# A nanobody against a helical surface of Rad50

The starting design was a nanobody (VHH) set against helices of the DNA repair protein Rad50 from Arcobacteraceae, of which this sequence may be a single domain.

Target sequence: MNAKIKQLKDILEDDALLELDETIKEVSKNIKTEDDKEELQYLKDLKKYFEEVLVAISKDELEVEQAEDILAVLNEMQLEDDI

Starting nanobody: EVQLVESGGGLVQPGGSLRLSCAASGFTISNYFMYWVRQAPGKGLEWVSEIWPLINHKKYPQSVRGRFTISRDNAKNTLYLQMNSLRPEDTAVYYCAKPERPFSSNSDNVELLVRGQGTLVTVSS

Structure prediction before any mutation:
Amino acid sequence: MNAKIKQLKDILEDDALLELDETIKEVSKNIKTEDDKEELQYLKDLKKYFEEVLVAISKDELEVEQAEDILAVLNEMQLEDDI
Amino acid sequence: EVQLVESGGGLVQPGGSLRLSCAASGFTISNYFMYWVRQAPGKGLEWVSEIWPLINHKKYPQSVRGRFTISRDNAKNTLYLQMNSLRPEDTAVYYCAKPERPFSSNSDNVELLVRGQGTLVTVSS
């Protein structure tokens, strides 16, 4: 497995999805406004996207350049600070 | 400022082909679920293709599957729709469309997508 693809897999499995699941649970408990509902739906869409990336990795269908691009976007989103 | 500019529509005979283009500005198309949607005369908006952010995962409704292909050129920030084996029922105004946020799909509500002015495709013998 290429080092960038492995790095992405490890970050998604060991960090991003775990924190995202916790954030989804917290937001679900405290829905008060339409903005809260929209944020919950966004978090669920993001989880589905991350899960599909992991499926692509498991099938050897993710290219190194795609992994680099996803890693760059994750860094800009600062998901570690938010999750 | 977000802009989507569709082009490449025209008159074509049944069985013919067209390639639509959508020049995007004000955002990076590869970070978004991107769509082609169409509106036939007297009908509502219909989703006809979806491409996922950053990966090449693509989806089509059965009405166009095997005939239409969505693609993008990230260097040109441009979305494409290749339409083959065109039928009279494909006659519509075609729109390039995006959700408001990166990674949001809006798959259940195409009316909420941001779209351009559209390009007319007429399939007639």
């Amino acid at each position: 497995m290429n080092a960038k693809i492995k790095q992405l897999k490890d970050i998604l499995e060991d960090d991003a999805l775990l924190e995202l699941d916790e954030t989804i649970k917290e937001v679900s408990k405290n829905i008060k406004t339409e903005d809260d509902k929209e944020e919950l739906q966004y978090l669920k869409d993001l989880k589905k996207y991350f899960e599909e990336v992991l499926v692509a990795i498991s099938k050897d269908e993710l290219e190194v350049e795609q992994a680099e691009d996803i890693l760059a976007v994750l860094n800009e989103m600062q998901l570690e600070d938010d999750i | 400022e977000v802009q989507l500019v569709e082009s490449g529509g025209g008159l074509v005979q049944p069985g013919g082909s067209l390639r639509l283009s959508c020049a995007a500005s004000g955002f990076t198309i590869s970070n978004y679920f991107m769509y082609w949607v169409r509106q036939a005369p007297g009908k509502g908006l219909e989703w006809v293709s979806e491409i996922w952010p950053l990966i090449n995962h693509k989806k089509y409704p059965q009405s166009v599957r095997g005939r239409f292909t969505i693609s993008r050129d990230n260097a040109k920030n441009t979305l494409y729709l290749q339409m083959n084996s065109l039928r009279p029922e494909d006659t519509a105004v075609y729109y390039c469309a995006k959700p408001e946020r990166p990674f949001s799909s809006n798959s259940d509500n195409v009316e909420l997508l941001v779209r351009g002015q559209g390009t007319l495709v007429t399939v007639s013998s």

All structures here were modelled, so every effect on binding is a prediction rather than a measurement. Numbering is sequential along each chain, with no antibody scheme.

In CDR2, Trp52, Pro53 and Ile55 gathered around target Tyr49, Leu54 lay on target Asp69, Ile70 and Val73, and Lys59 sat near the like charge of target Lys48. In CDR3, Phe103 rested against target Leu46, Tyr49, Val73 and Met77. Its neighbours Arg101, Ser104 and Ser105 engaged target Glu39, Tyr42 and Asp45.

## 1. L54F+R101P

L54F+R101P gave a predicted loss against the start. Binder Leu54 had covered target Ile70 and Val73, and Arg101 had formed a salt bridge to target Glu39, which proline cannot do. The variant had no reliable pose, and neither swap could be blamed alone.

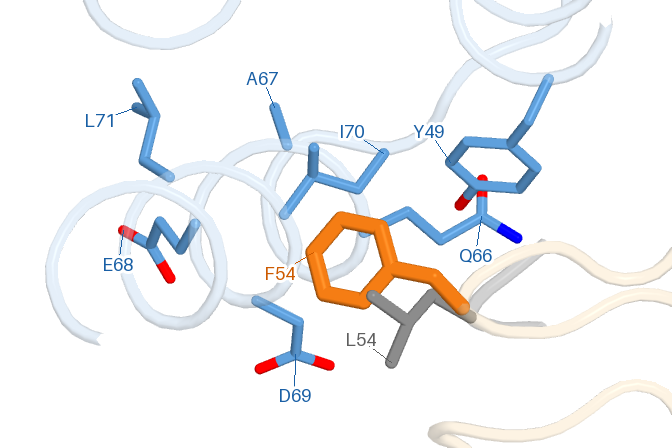
L54F laid onto the earlier pose near target Asp69 and Ile70, with the old side chain gray, the new one orange and target residues blue. Dashes in these pictures mark polar contacts in a single prediction; the text goes by what most predictions agree on, which may be fewer bonds.

## 2. I55R+P102D

A large predicted loss followed I55R+P102D. Binder Ile55 had leaned on target Tyr49, while Pro102 had grazed target Tyr42. Putting charges beside these rings may have been costly, but the variant could not be placed well enough to tell.

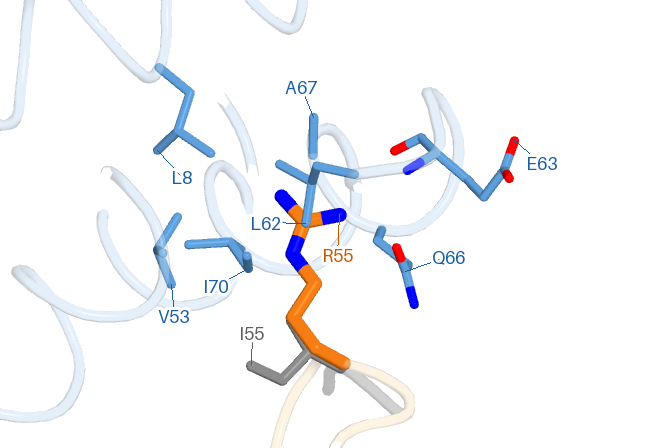
I55R laid onto the earlier pose, near target Val53, Leu62 and Gln66.

## 3. F103W+S105R

F103W+S105R came out as a predicted loss. Tryptophan may have crowded the hydrophobic site of binder Phe103, and arginine brought positive charge toward target Lys48 where serine's backbone had bonded to target Asp45. Without a dependable pose, both explanations stayed conjectural.

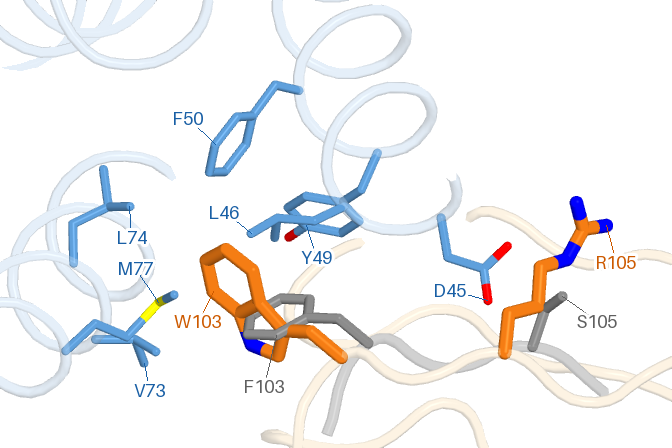
F103W+S105R with target Asp45, Leu46, Tyr49, Val73 and Met77.

## 4. L54I+F103N

With L54I+F103N, the predicted loss was large. Both original side chains had met hydrophobic target surface, including Val73. Small, polar asparagine seems a poor substitute for a phenyl ring there, though the new contacts were uncertain and isoleucine's branching could also have mattered.

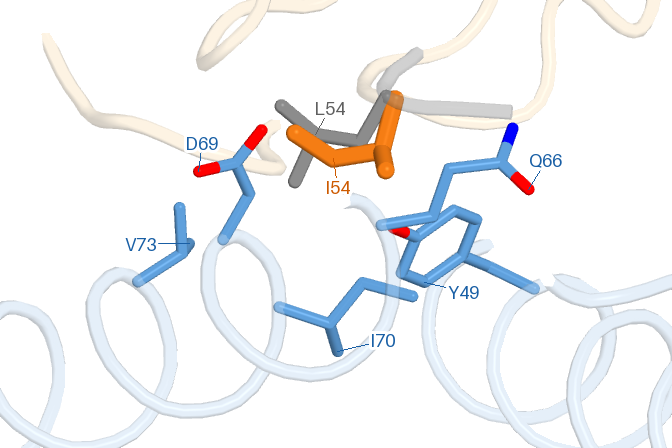
L54I beside target Asp69, Ile70 and Val73.

## 5. P53E+R101H

P53E+R101H also produced a large predicted loss. Binder Pro53 had held target Tyr49 through packing and a backbone hydrogen bond. Histidine, shorter than arginine and mostly neutral, would probably give up the salt bridge to target Glu39, but no trustworthy pose emerged to show it.

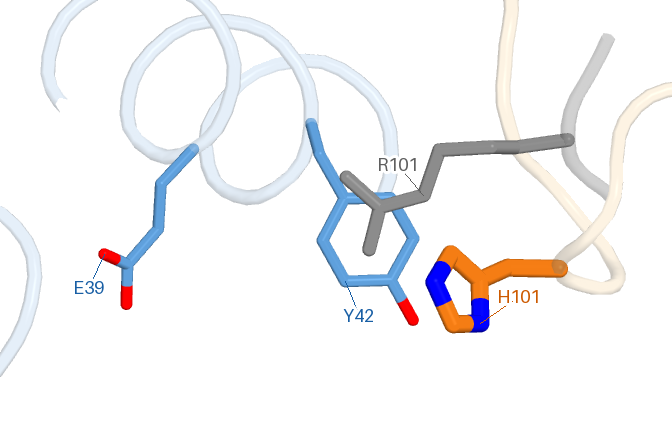
R101H with target Glu39 and Tyr42.

## 6. W52V

W52V left predicted binding about unchanged, and the start remained the running best. Valine kept tryptophan's contacts with target Tyr49 and Glu52 but lost Lys48. Binder Ile55 moved from target Tyr49 to Leu62, and binder His57 picked up target Ala56 and Glu61, perhaps compensating for the missing ring.

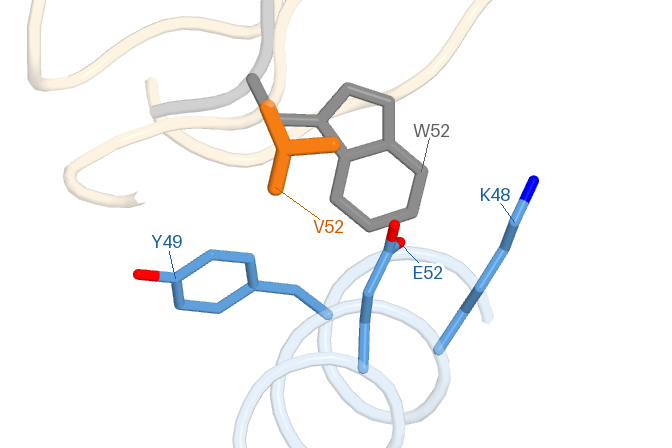
W52V against target Lys48, Tyr49 and Glu52.

## 7. N31H+S105D

N31H+S105D delivered a predicted gain and became the running best. In CDR1, His31 settled against target Val73, which asparagine had only brushed. Binder Asp105 kept the backbone hydrogen bond to target Asp45 and added a salt bridge to target Lys48. Either the closer packing or the complementary charge could have helped.

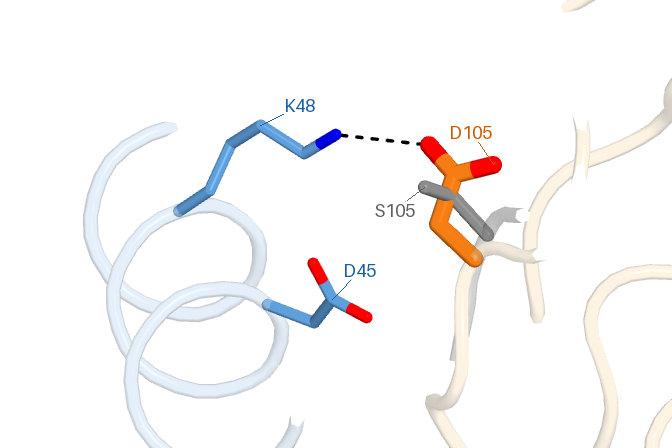
S105D with target Asp45 and Lys48.

## 8. I55Y+S104F

I55Y+S104F brought a predicted loss. Binder Tyr55 left target Tyr49 for Ala56 and Leu62, while Phe104 spread over target Gln41, Tyr42 and Asp45. Meanwhile binder His57 lost a hydrogen bond to target Glu52, and Phe103 lost target Met77. The added rings may have displaced their neighbours.

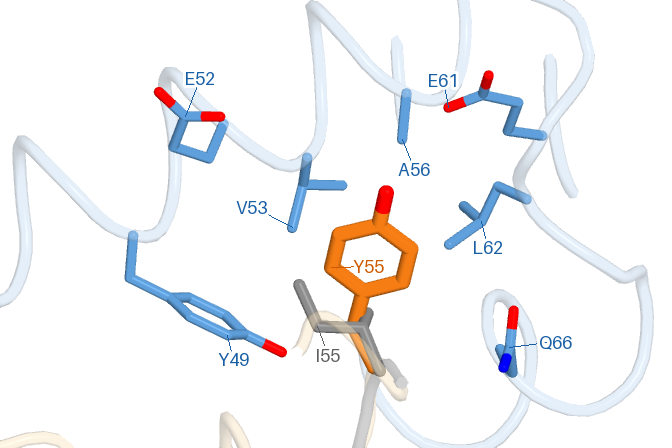
I55Y among target Tyr49, Ala56 and Leu62.

## 9. I29F+L112G

The step to I29F+L112G was a predicted gain, and both swaps were carried forward. Neither position touched the target steadily, before or after, so the effect was presumably indirect. Binder Phe33 gained packing against target Tyr49, and Ser104 a hydrogen bond to target Asp45. However, Leu54 lost target Val73, and Asp105 its backbone bond to target Asp45. These exchanges did not clearly explain the result.

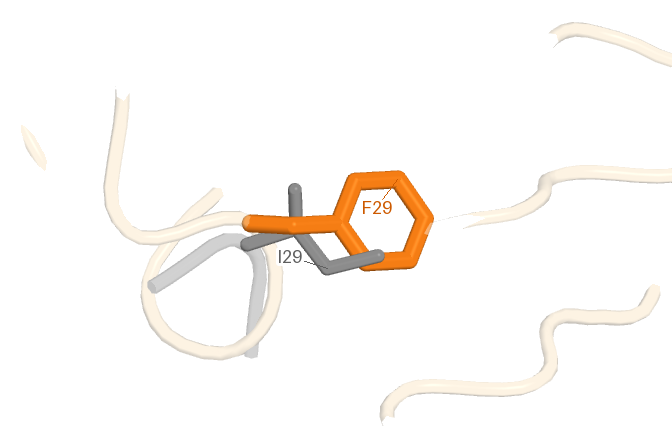
I29F, with no target residue close enough to be drawn.

## 10. I55T+F103N

I55T+F103N led to a large predicted loss. Both positions had lain against target Tyr49, with binder Phe103 also reaching target Leu46, Val73 and Met77. Smaller, polar replacements probably covered that patch poorly, although the variant found no convincing pose.

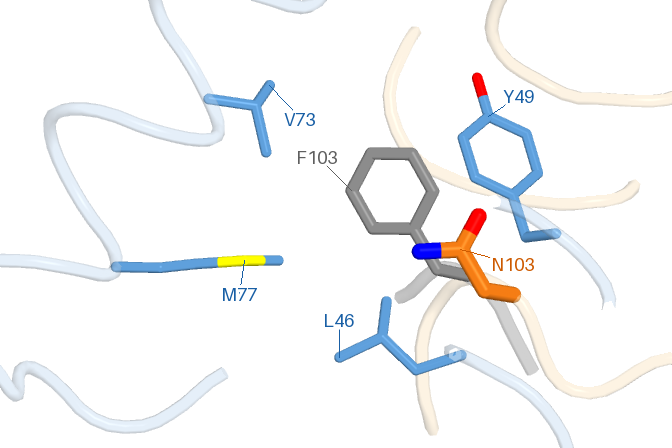
F103N laid onto the earlier pose, with target Leu46, Tyr49, Val73 and Met77.

## 11. L54A

L54A alone caused a large predicted loss. Alanine retained leucine's backbone hydrogen bond to target Gln66 and its contact with Ile70, but no longer reached Asp69. In CDR3, Ser104 lost its bond to target Asp45, and Asp105 its salt bridge to target Lys48. Leucine's bulk may therefore have helped seat both loops.

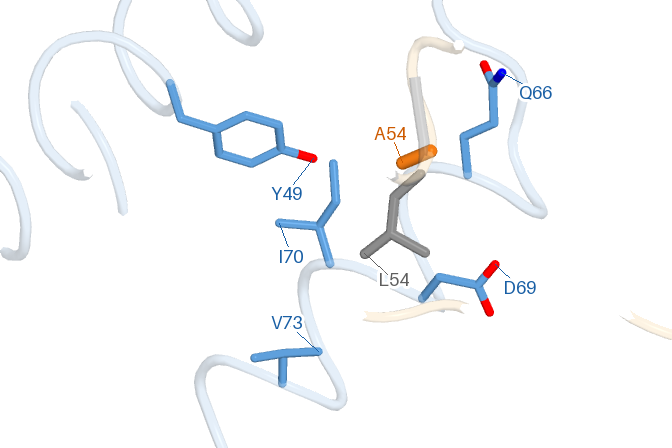
L54A near target Gln66, Asp69 and Ile70.

## 12. L54F

On its own, L54F was a predicted loss. Phenylalanine kept the contacts with target Gln66, Asp69 and Ile70 and even added Val73, so lost contacts were not the explanation. Taken with the alanine result, this suggested a site suited to leucine's particular size and shape.

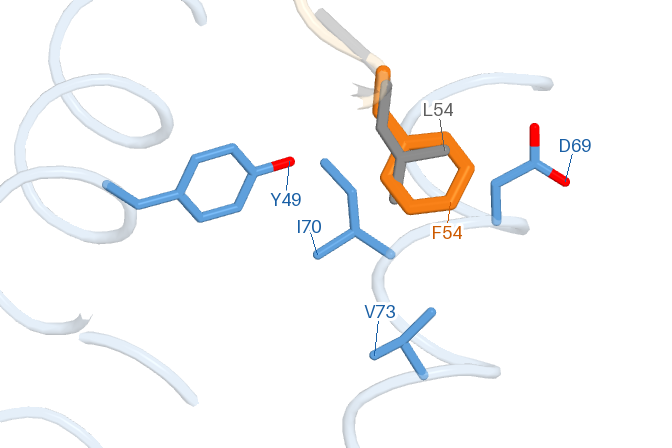
L54F against target Asp69, Ile70 and Val73.

## 13. P102Y

For P102Y, the result was a large predicted loss. Proline's backbone had hydrogen-bonded to target Tyr42, whereas tyrosine only skimmed target Tyr42, Glu76 and Met77. Binder Phe33 also lost target Tyr49, and Ser104 its bond to target Asp45. Proline restricts the backbone and may have held CDR3 in a useful shape.

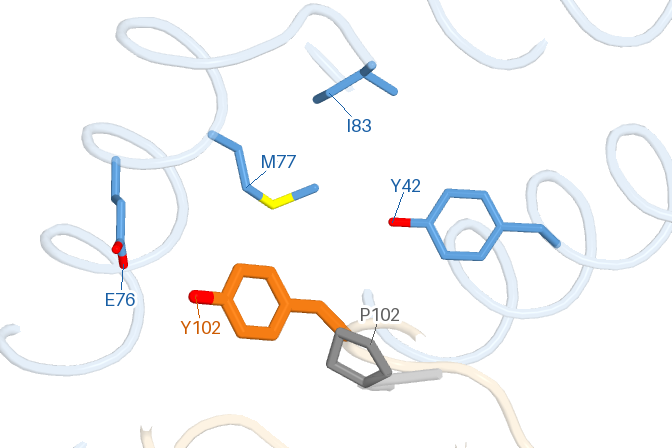
P102Y with target Tyr42, Glu76 and Met77.

## 14. W52D+F103V

W52D+F103V incurred a large predicted loss. The swaps removed aromatic rings from around target Tyr49, and the new pose was unreliable. Since valine had been tolerated at binder position 52, likelier causes were aspartate's charge near target Glu52, the smaller side chain at binder position 103, or both.

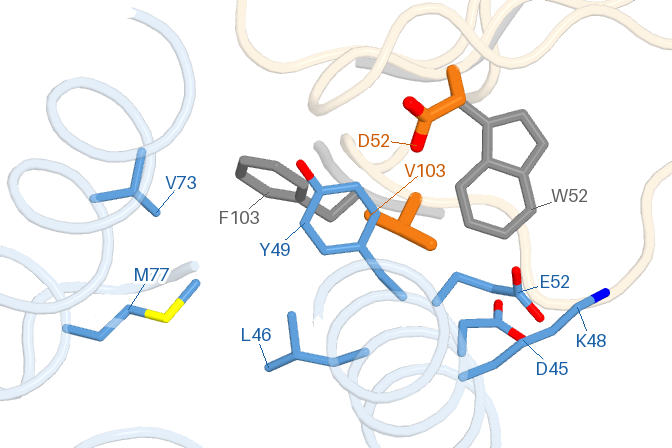
W52D+F103V laid onto the earlier pose, near target Lys48, Tyr49, Glu52 and Met77.

## 15. F33Y

F33Y yielded a predicted gain and joined the running best. This CDR1 ring went from resting on target Tyr49 to only light contact with target Asp45 and Tyr49. Binder Asp105, however, recovered its backbone hydrogen bond to target Asp45, so the added hydroxyl may have acted by adjusting CDR3.

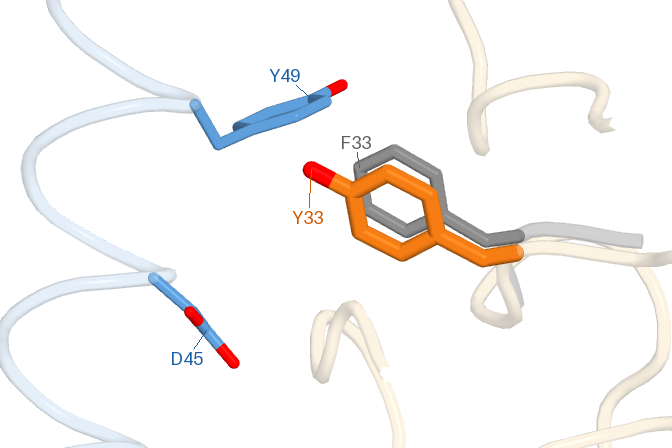
F33Y beside target Asp45 and Tyr49.

## 16. N56L+P102L

N56L+P102L ended in a large predicted loss. Binder position 56 gave up a faint contact with target Gln66, and His57 lost its hydrogen bond to target Glu52. Binder Leu102 made a backbone bond to target Tyr42, which proline only grazed in the running best. That fitted a role for proline's rigidity beyond the bond itself, though the swaps were not separated.

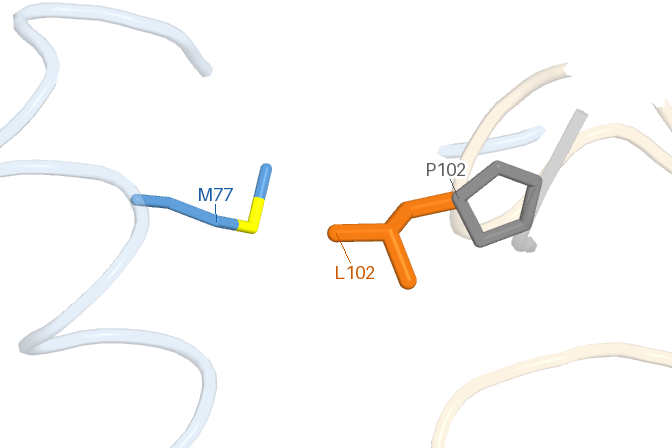
P102L with target Met77.

## 17. H57I+S104M

A predicted gain made H57I+S104M the running best. Binder Ile57 kept histidine's packing against target Glu52 without the hydrogen bond, and Met104 lay on target Tyr42, which serine had scarcely reached. Binder Ile55 and Asp105 added packing against target Glu52 and Asp45 respectively, and Asn56 hydrogen-bonded to target Gln66. Both loops seemed to fit more snugly, but neither swap could take sole credit.

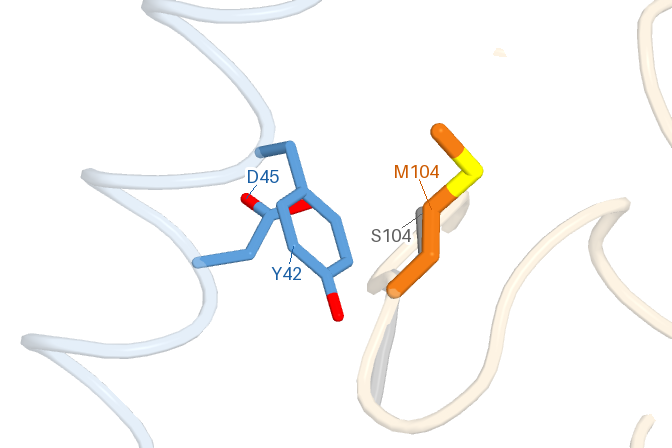
S104M with target Tyr42 and Asp45.

## The overall best and what the target wants

The best design carried I29F+N31H+F33Y+H57I+S104M+S105D+L112G. It showed a large predicted gain over the start, with a confidently modelled interface.

Final nanobody: EVQLVESGGGLVQPGGSLRLSCAASGFTFSHYYMYWVRQAPGKGLEWVSEIWPLINIKKYPQSVRGRFTISRDNAKNTLYLQMNSLRPEDTAVYYCAKPERPFMDNSDNVEGLVRGQGTLVTVSS

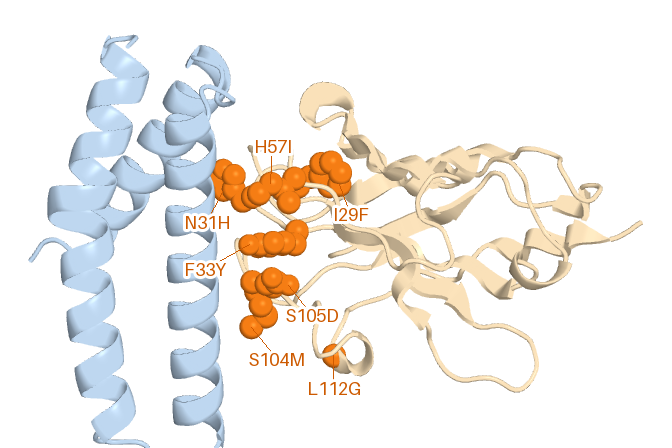
The whole final complex, with the target pale blue, the binder pale orange and side chains that differ from the start as orange spheres.

The predictions favored hydrophobic cover over target Tyr49, Leu46, Ile70, Val73 and Met77, supplied chiefly by binder Pro53, Leu54, Ile55 and Phe103. Single swaps supported a medium-sized leucine at 54, proline at 102 and tyrosine at 33, while position 52 accepted tryptophan or valine. Every replacement of Phe103 came with a predicted loss, though always alongside another swap.

Around that core, the favored design paired binder Arg101 with target Glu39, Asp105 with target Lys48, and Asn56 with target Gln66. Binder His31, Ile57 and Met104 supplied further packing, while Phe29 and Gly112 came as a pair with no steady target contact.

The predictions argued against shrinking or enlarging binder Leu54 and against replacing Pro102. More tentatively, from paired swaps, they disfavored new charges at binder positions 52, 53 and 55, polar or bulky replacements for Ile55 and Phe103, and positive charge at 105 near target Lys48.